# A minibinder across the strands and helix of a putative acetyltransferase

The surface covered by this binder runs from the edge of a group of strands, across a neighboring helix, to a loop near the C-terminus. It belongs to a putative GNAT family acetyltransferase from Kribbella. No binding was measured: every structure and effect described here was predicted.

Target sequence: MDNDDVTVADAPEHHRYEARDASGALMGIATYRRTSDHITFLHTETMPEFQGRGVAGKVARQSLEDARAAGIKVRPACPYYIQYFEKHPEYADLLEGVAS

Starting binder, 89 residues: QSFYEFLKKVGRLALAYAFIIQLENPPYINELYDFLAKRLKKVGEEEREKIIEDYAEGMRRELAKEVGEREAERRAENFKRRIRAKIAQ

The two are predicted to dock like this:
């Protein structure tokens, strides 16, 4: 129920990734700063009514897949993304300062 | 590899970049201090201090590229003071 209704999209005009349900309600965000060669994730937030549904994980996964596709490195500068890299070593090649 | 060794690598880079930009997003830096303090409380006291010193040194090196040696040293020392205070709470 809860997992299949989450759409994650980059919103560059707001410098963040956004997760929304089928009605368009904002479920969560990951705020970033981006240059041509890296993206730094500064803050992760899940709206109170959507907590406990894996929203932040879906945002992190999509944003890291996007970074890989774009050939840019990632700086995890917030607790959620630091933990995400800890739990998902398959993304370790995206860390800035790690040889690819 | 142990969580400690992973945190030394990733956390050092993440903290250095977060502190470079901390003036733009001050409320978010408290989240990092809280996160790091919580994790460091789970580690033995001697090892905890070694981690703090390693983080501060990595931070100093990265910050020096952006703000020069003097300012980098100030921010690295401030980090050590703040994280130690947070752990002591």
């Amino acid at each position: 129920m809860d997992n299949d209704d989450v759409t994650v999209a980059d919103a560059p005009e707001h410098h963040r990734y956004e997760a929304r349900d089928a009605s368009g309600a904002l479920m969560g965000i990951a705020t970033y700063r981006r240059t041509s060669d890296h993206i730094t994730f500064l803050h992760t937030e899940t709206m109170p009514e959507f907590q406990g549904r894996g929203v932040a994980g879906k945002v992190a996964r999509q944003s890291l897949e996007d970074a890989r596709a774009a050939g840019i490195k990632v700086r995890p500068a917030c607790p959620y993304y630091i933990q995400y890299f800890e739990k998902h070593p398959e993304y370790a090649d995206l860390l800035e300062g790690v040889a690819s | 590899q142990s969580f400690y060794e992973f945190l030394k690598k990733v956390g050092r880079l993440a903290l250095a970049y977060a502190f470079i930009i901390q003036l733009e997003n001050p409320p978010y830096i408290n989240e990092l201090y809280d996160f790091l303090a919580k994790r460091l409380k789970k580690v033995g006291e001697e090892e905890r201090e070694k981690i703090i010193e390693d983080y501060a040194e990595g931070m100093r090196r990265e910050l020096a590229k952006e703000v020069g040696e003097r300012e980098a040293e100030r921010r690295a020392e401030n980090f050590k003071r703040r994280i130690r205070a947070k752990i002591a709470q």

In the starting model, the binder's first helix ran from the target's Glu86 past Ile82 and Leu95 to Arg75 and Arg33. A binder loop lay over Leu42 and His43, and the second helix returned along Pro79, Ile82 and Gln83. Each mutant was built on the current lead, initially this design. Substitutions always refer to the binder.

## The target helix and the strands beside it

F6T/F35L likely disfavored complex formation. The binder's Phe6 had rested on the target's Phe85 and Glu86, and Phe35 on Pro79, Ile82 and Gln83. The mutant could not be placed reliably, perhaps because two broad rings had given way to smaller side chains.

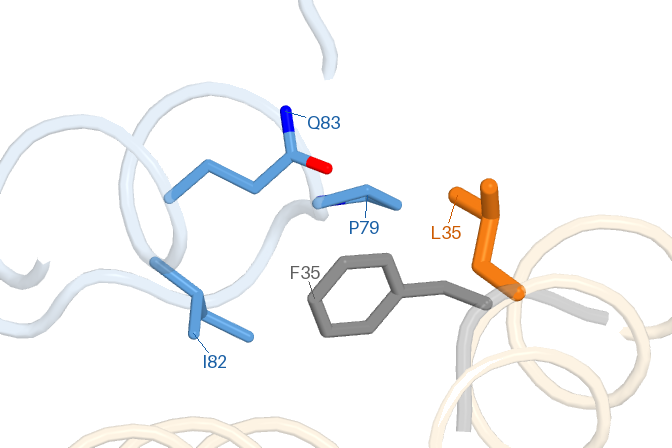
F35L overlaid on the earlier pose near Pro79, Ile82 and Gln83, with the old side chain gray, the new one orange and target residues blue. Here and below, any dashes link polar atoms that lie close in one sampled model; the discussion ignores those that don't recur across predictions.

For I21A/V43L, the computed result was tighter binding, and it became the current lead. The binder's Ile21 had packed against the target's Arg33 and Leu42, whereas alanine only grazed these, Thr40 and Ala77. Position 43 made no lasting contact either way. Less bulk may have let the helix settle against the strands, although the binder's Glu31 lost its hydrogen bond to His43.

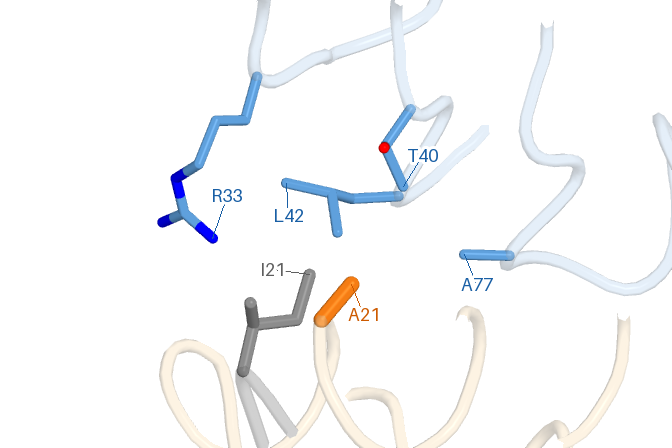
I21A beside the target's Arg33, Thr40, Leu42 and Ala77.

Carrying F3H/Y17D/N25I/E31N, the binder was predicted to bind less well than the current lead. Its Asp17 formed salt bridges with the target's Arg33 and Arg75 and hydrogen bonds with His38 and Thr40. However, the binder's Glu24 lost its own bridge to Arg33, and positions 3, 25 and 31 loosened their hold on Glu86, Leu42 and Pro79, respectively. The new charge pairs apparently did not repay those losses.

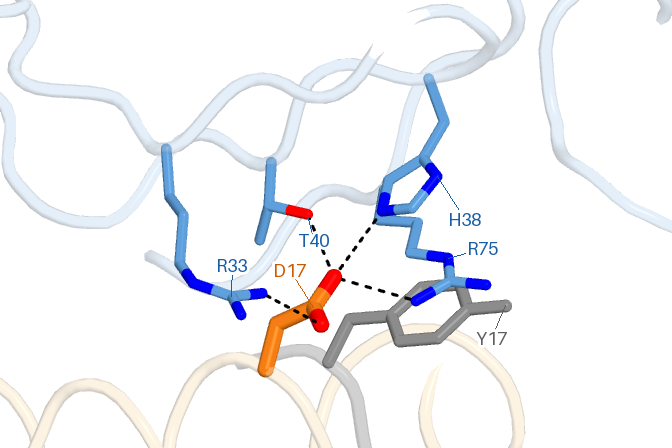
Y17D among the target's Arg33, His38, Thr40 and Arg75, with the old binder overlaid on the new pose.

F6Q/F35L likely disfavored complex formation strongly. Again both binder rings were removed from the target helix, and again no dependable pose emerged. Polar glutamine would be a poor cover for that surface, but its effect could not be separated from that of Leu35.

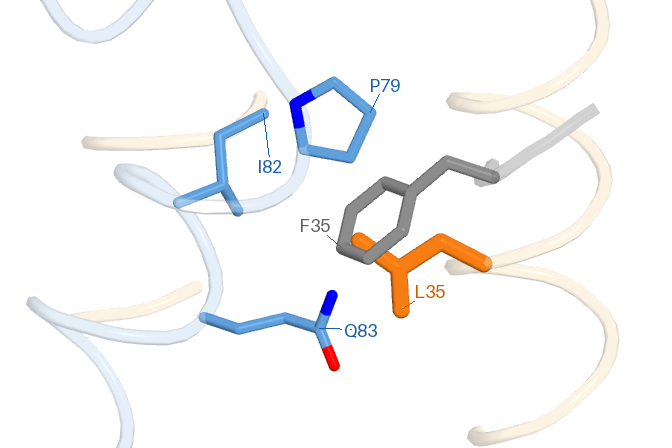
F35L beside the target's Pro79, Ile82 and Gln83.

A21L/E24K gave much weaker computed binding, with no credible placement. Leucine restored bulk where the binder's Ala21 sat near the strands, while lysine put a positive charge where Glu24 had paired with the target's Arg33. Crowding, repulsion or both could have been responsible.

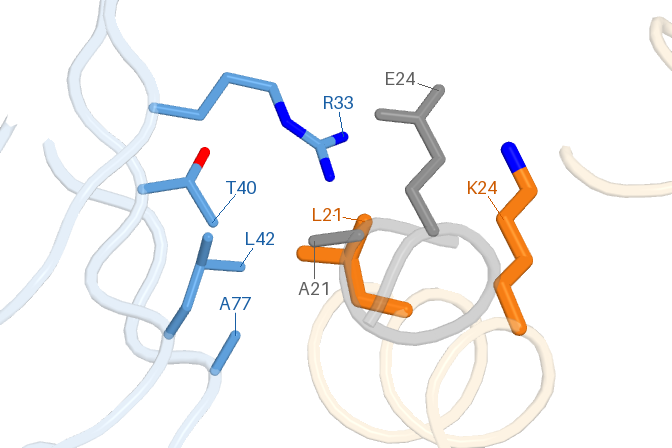
A21L/E24K near the target's Arg33, Thr40, Leu42 and Ala77.

## The loop over Leu42 and His43

With Q22L/Y28E, the binder was impaired in predicted binding. Its Gln22 had hydrogen-bonded to the target backbone at Leu42 and Ala77; leucine, lacking a polar group, merely packed on Ala77. In the binder loop, Tyr28 had lain against His43, which glutamate hardly reached.

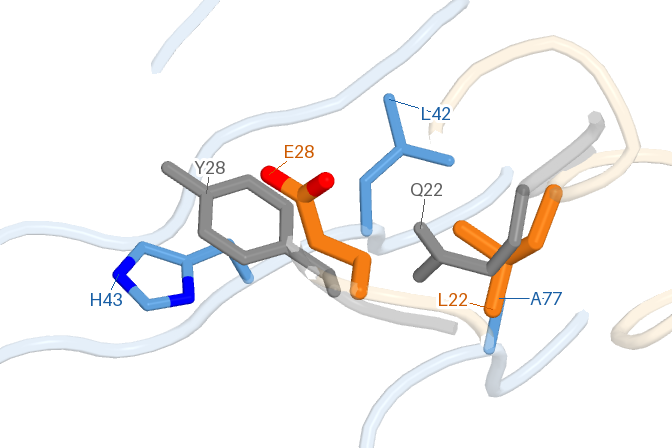
Q22L/Y28E beside the target's Leu42, His43 and Ala77.

Q22L/E24F/Y28E/F35Y likely disfavored complex formation by a wide margin. On top of the previous pair, it removed the binder's acidic partner for Arg33 and added a hydroxyl to the ring over Pro79 and Ile82. The pose became uncertain, plausibly through accumulated losses along the strands.

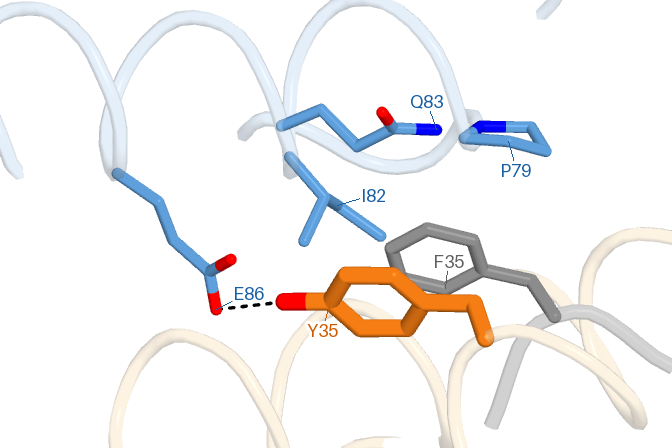
F35Y near the target's Pro79, Ile82, Gln83 and Glu86.

## The first helix and its neighbors around Ile82

The calculation for F3Q/V10I/F19A/P27E gave tighter binding, making it the current lead. The binder's Gln3 hydrogen-bonded to the target's Glu86, where phenylalanine had packed and bonded through the backbone. Ile10 met Leu95, whereas valine had met Val98. Positions 19 and 27 had no sustained contact.

Elsewhere, the binder's Ala14 gained Ile82, Tyr28 gained Leu42 and Glu31 recovered its bond to His43, while Gln22 lost its bonds to the target backbone. The benefit may have come from this general reseating, and no one substitution could claim it.

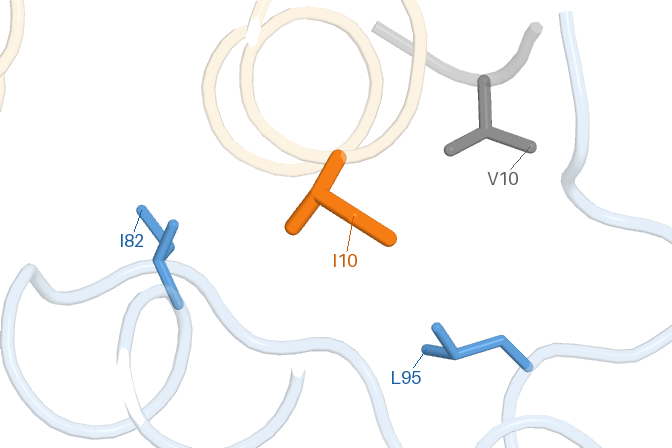
V10I near the target's Ile82 and Leu95, with the old binder overlaid on the new pose.

Bearing F6W/Y28M, the binder fell behind the current lead in modelled binding. Its Met28 still covered the target's Leu42 and His43, but Trp6 gave up phenylalanine's contacts with Ile82 and Glu86 and only brushed Leu95. The larger ring seemed a poorer fit.

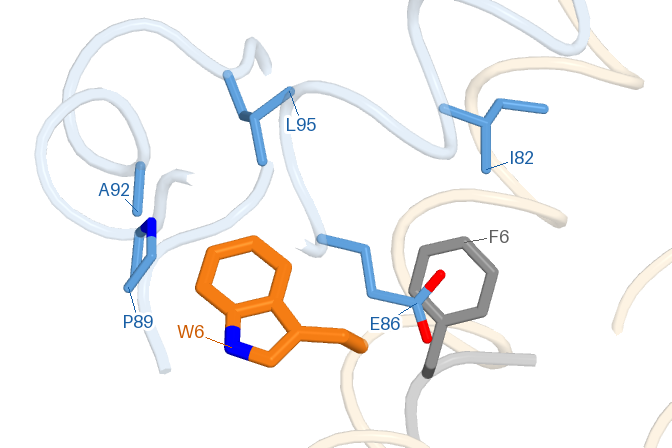
F6W near the target's Ile82, Glu86 and Leu95.

K8L/R12T/A14L/E31Y likely disfavored complex formation severely. The binder shifted, with Leu14 on the target's Pro76 instead of Ile82. Tyr31 abandoned the His43 bond for Pro79, Ile82 and Gln83; Phe35 lost Pro79, and Tyr28 left Leu42 and His43. Positions 8 and 12 had offered little contact, so the added bulk at 14 and 31 was the more plausible cause.

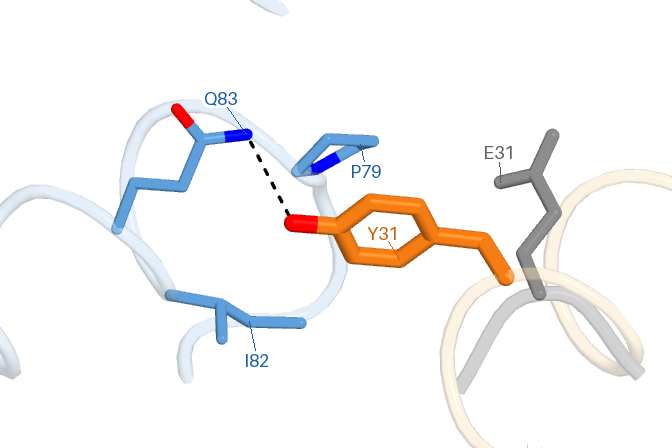
E31Y against the target's Pro79, Ile82 and Gln83, with the old binder overlaid on the new pose.

Far weaker binding was computed for I10N/L13T/A14D/N25D, which had no trustworthy pose. The binder's Ile10, Leu13 and Ala14 had faced the target's Leu95, Val98 and Ile82, while Asn25 had no stable partner. Burying polar groups, especially a charge, against nonpolar side chains would cost hydration with little in return.

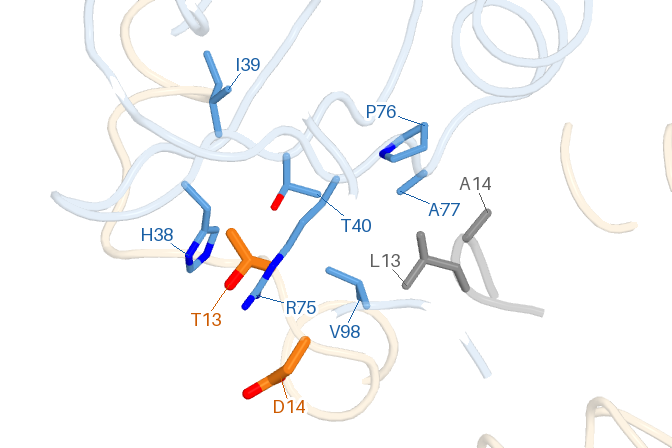
L13T/A14D overlaid on the earlier pose near the target's Arg75, Pro76, Ala77 and Val98.

## The helical face from Pro79 to Glu86

Carrying R12H/L13T/F35Y/R39K, the binder was impaired in predicted binding. Its Lys39 preserved arginine's salt bridge to the target's Glu86, and Tyr35 kept Pro79 and Ile82, though not Gln83. Positions 12 and 13 lost faint contacts with Ser100 and Val98, and Ala14 left Ile82. Small losses may have added up.

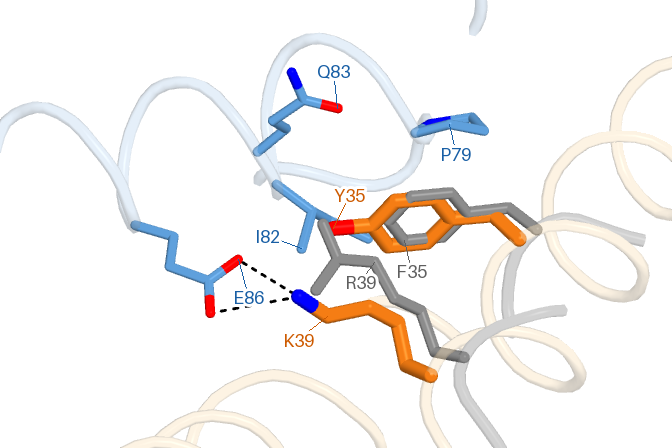
F35Y/R39K beside the target's Pro79, Ile82, Gln83 and Glu86.

Q3H/F6H/A14M/F35Y likely disfavored complex formation. The binder's Tyr35 retained phenylalanine's partners, and Met14 reached the target's Pro76 as well as Ile82. Neither histidine held on, however, so the bond from position 3 to Glu86 and the packing at position 6 vanished, which probably mattered more.

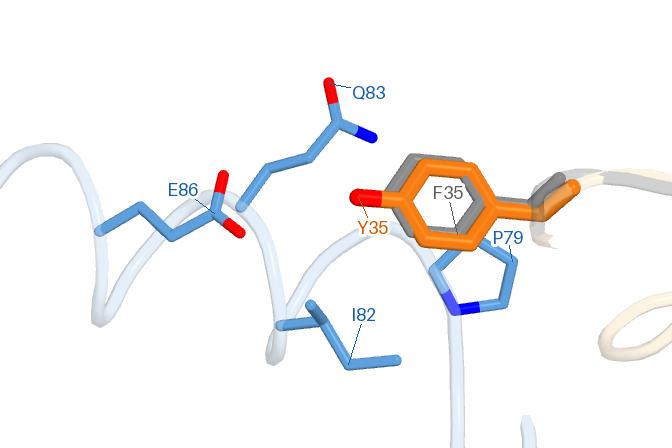
F35Y facing the target's Pro79, Ile82, Gln83 and Glu86.

Q1M/F6L/I10V/R12A produced weaker computed binding. The binder's Val10 touched the target's Pro76, Ile82 and Leu95, but Leu6 kept only Glu86, losing Ile82. Positions 1 and 12 stayed off the surface. The wider contact at 10 may not have made up for the missing ring.

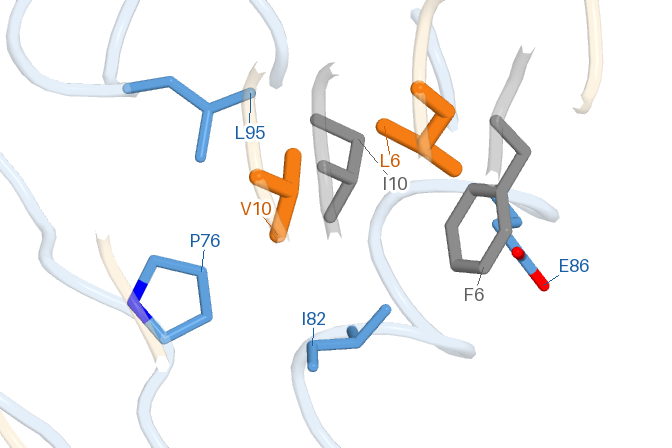
F6L/I10V among the target's Pro76, Ile82, Glu86 and Leu95.

With Q1N/F35S, the binder was expected to bind less well than the current lead. Position 1 touched nothing consistently, before or after. Ser35 reached the target's Pro79 but was too short for Ile82 and Gln83, giving the clearest hint that a broad side chain belonged here.

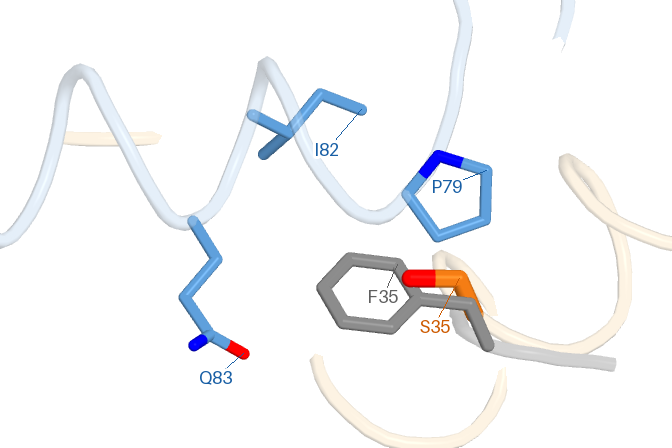
F35S beside the target's Pro79, Ile82 and Gln83.

## Around Ala77 and the margins of the interface

L15I/D54V likely favored complex formation, and became the current lead. Neither position 15, in the binder's first helix, nor 54, in its third, held any contact with the target, although Leu32 now packed on the target's Ala77. The contacts offered little explanation; a subtle adjustment within the binder was possible.

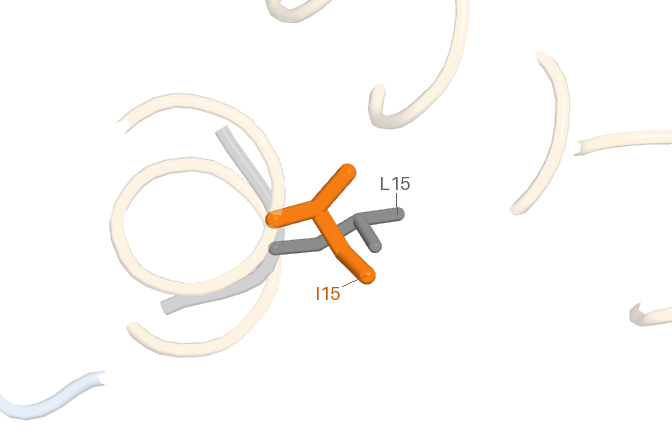
L15I, with no target residue close enough to be drawn.

For Y28H/F35Y, computed binding was essentially unaltered, and the current lead stayed. The binder's His28 gave up packing on the target's Leu42 but hydrogen-bonded to His43, while Tyr35 matched phenylalanine's contacts. Glu24 regained its bridge to Arg33. Tyrosine thus appeared tolerable at 35, suggesting that earlier mutants containing it had suffered from their other substitutions.

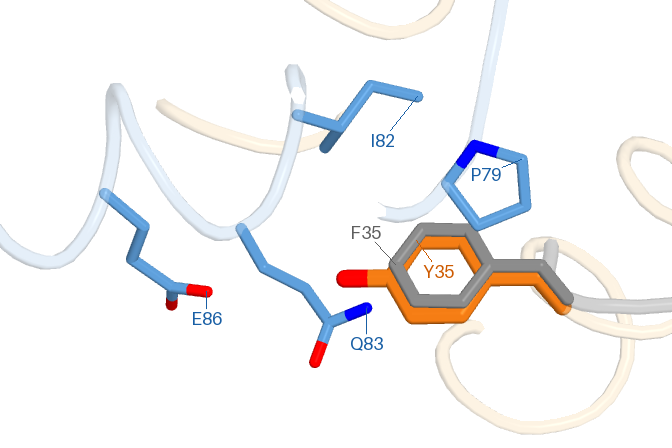
F35Y next to the target's Pro79, Ile82, Gln83 and Glu86.

Carrying A14S/A18E/E31M/L32F, the binder was greatly impaired in predicted binding. Its Glu18 formed a salt bridge with the target's Arg75, but the pose moved. Ser14 lost Ile82, Phe32 went there from Ala77, and Met31 packed on His43 without a hydrogen bond. Tyr17 left Arg75, and Ala21 and Gln22 left Leu42. Larger side chains at 18 and 32 may have pushed the binder out of place.

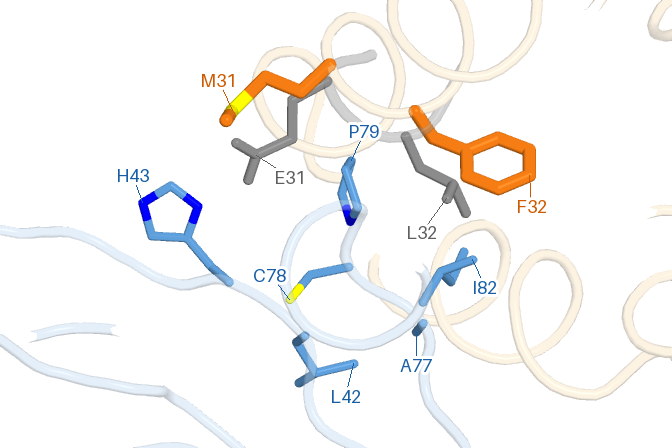
E31M/L32F near the target's Leu42, His43, Ala77 and Ile82.

## What this surface asks of a binder

The best design combined I21A/V43L, F3Q/V10I/F19A/P27E and L15I/D54V. Its interface was modelled with confidence, and its predicted binding was far better than at the start.

Final binder: QSQYEFLKKIGRLAIAYAAIAQLENPEYINELYDFLAKRLKKLGEEEREKIIEVYAEGMRRELAKEVGEREAERRAENFKRRIRAKIAQ

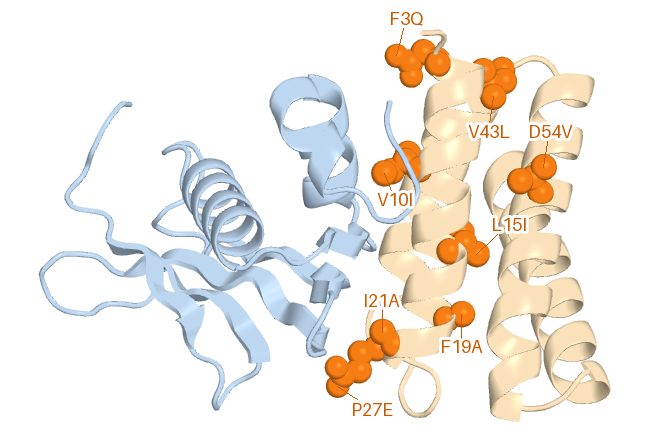
The whole final complex, with the target pale blue, the binder pale orange and side chains that differ from the start as orange spheres.

Because substitutions came in groups, the preferences at individual positions were inferences. The predictions favored a nonpolar cover centered on the target's Ile82: phenylalanine at binder position 6, an aliphatic residue at 10 reaching Leu95, and phenylalanine or perhaps tyrosine at 35 spanning Pro79 to Gln83. They favored small side chains at 14 and 21, with Tyr17 on Arg75, Leu32 on Ala77 and a ring at 28 over His43.

Polar contacts framed this core, with the binder's Gln3 and Arg39 engaging Glu86, and Glu31 engaging His43. The predictions argued against shrinking the rings at 6 and 35, making the face at 10, 13 and 14 polar, or adding bulk where the helices lay close to the target. Even new salt bridges to the target's arginines brought no predicted gain when the surrounding contacts were lost.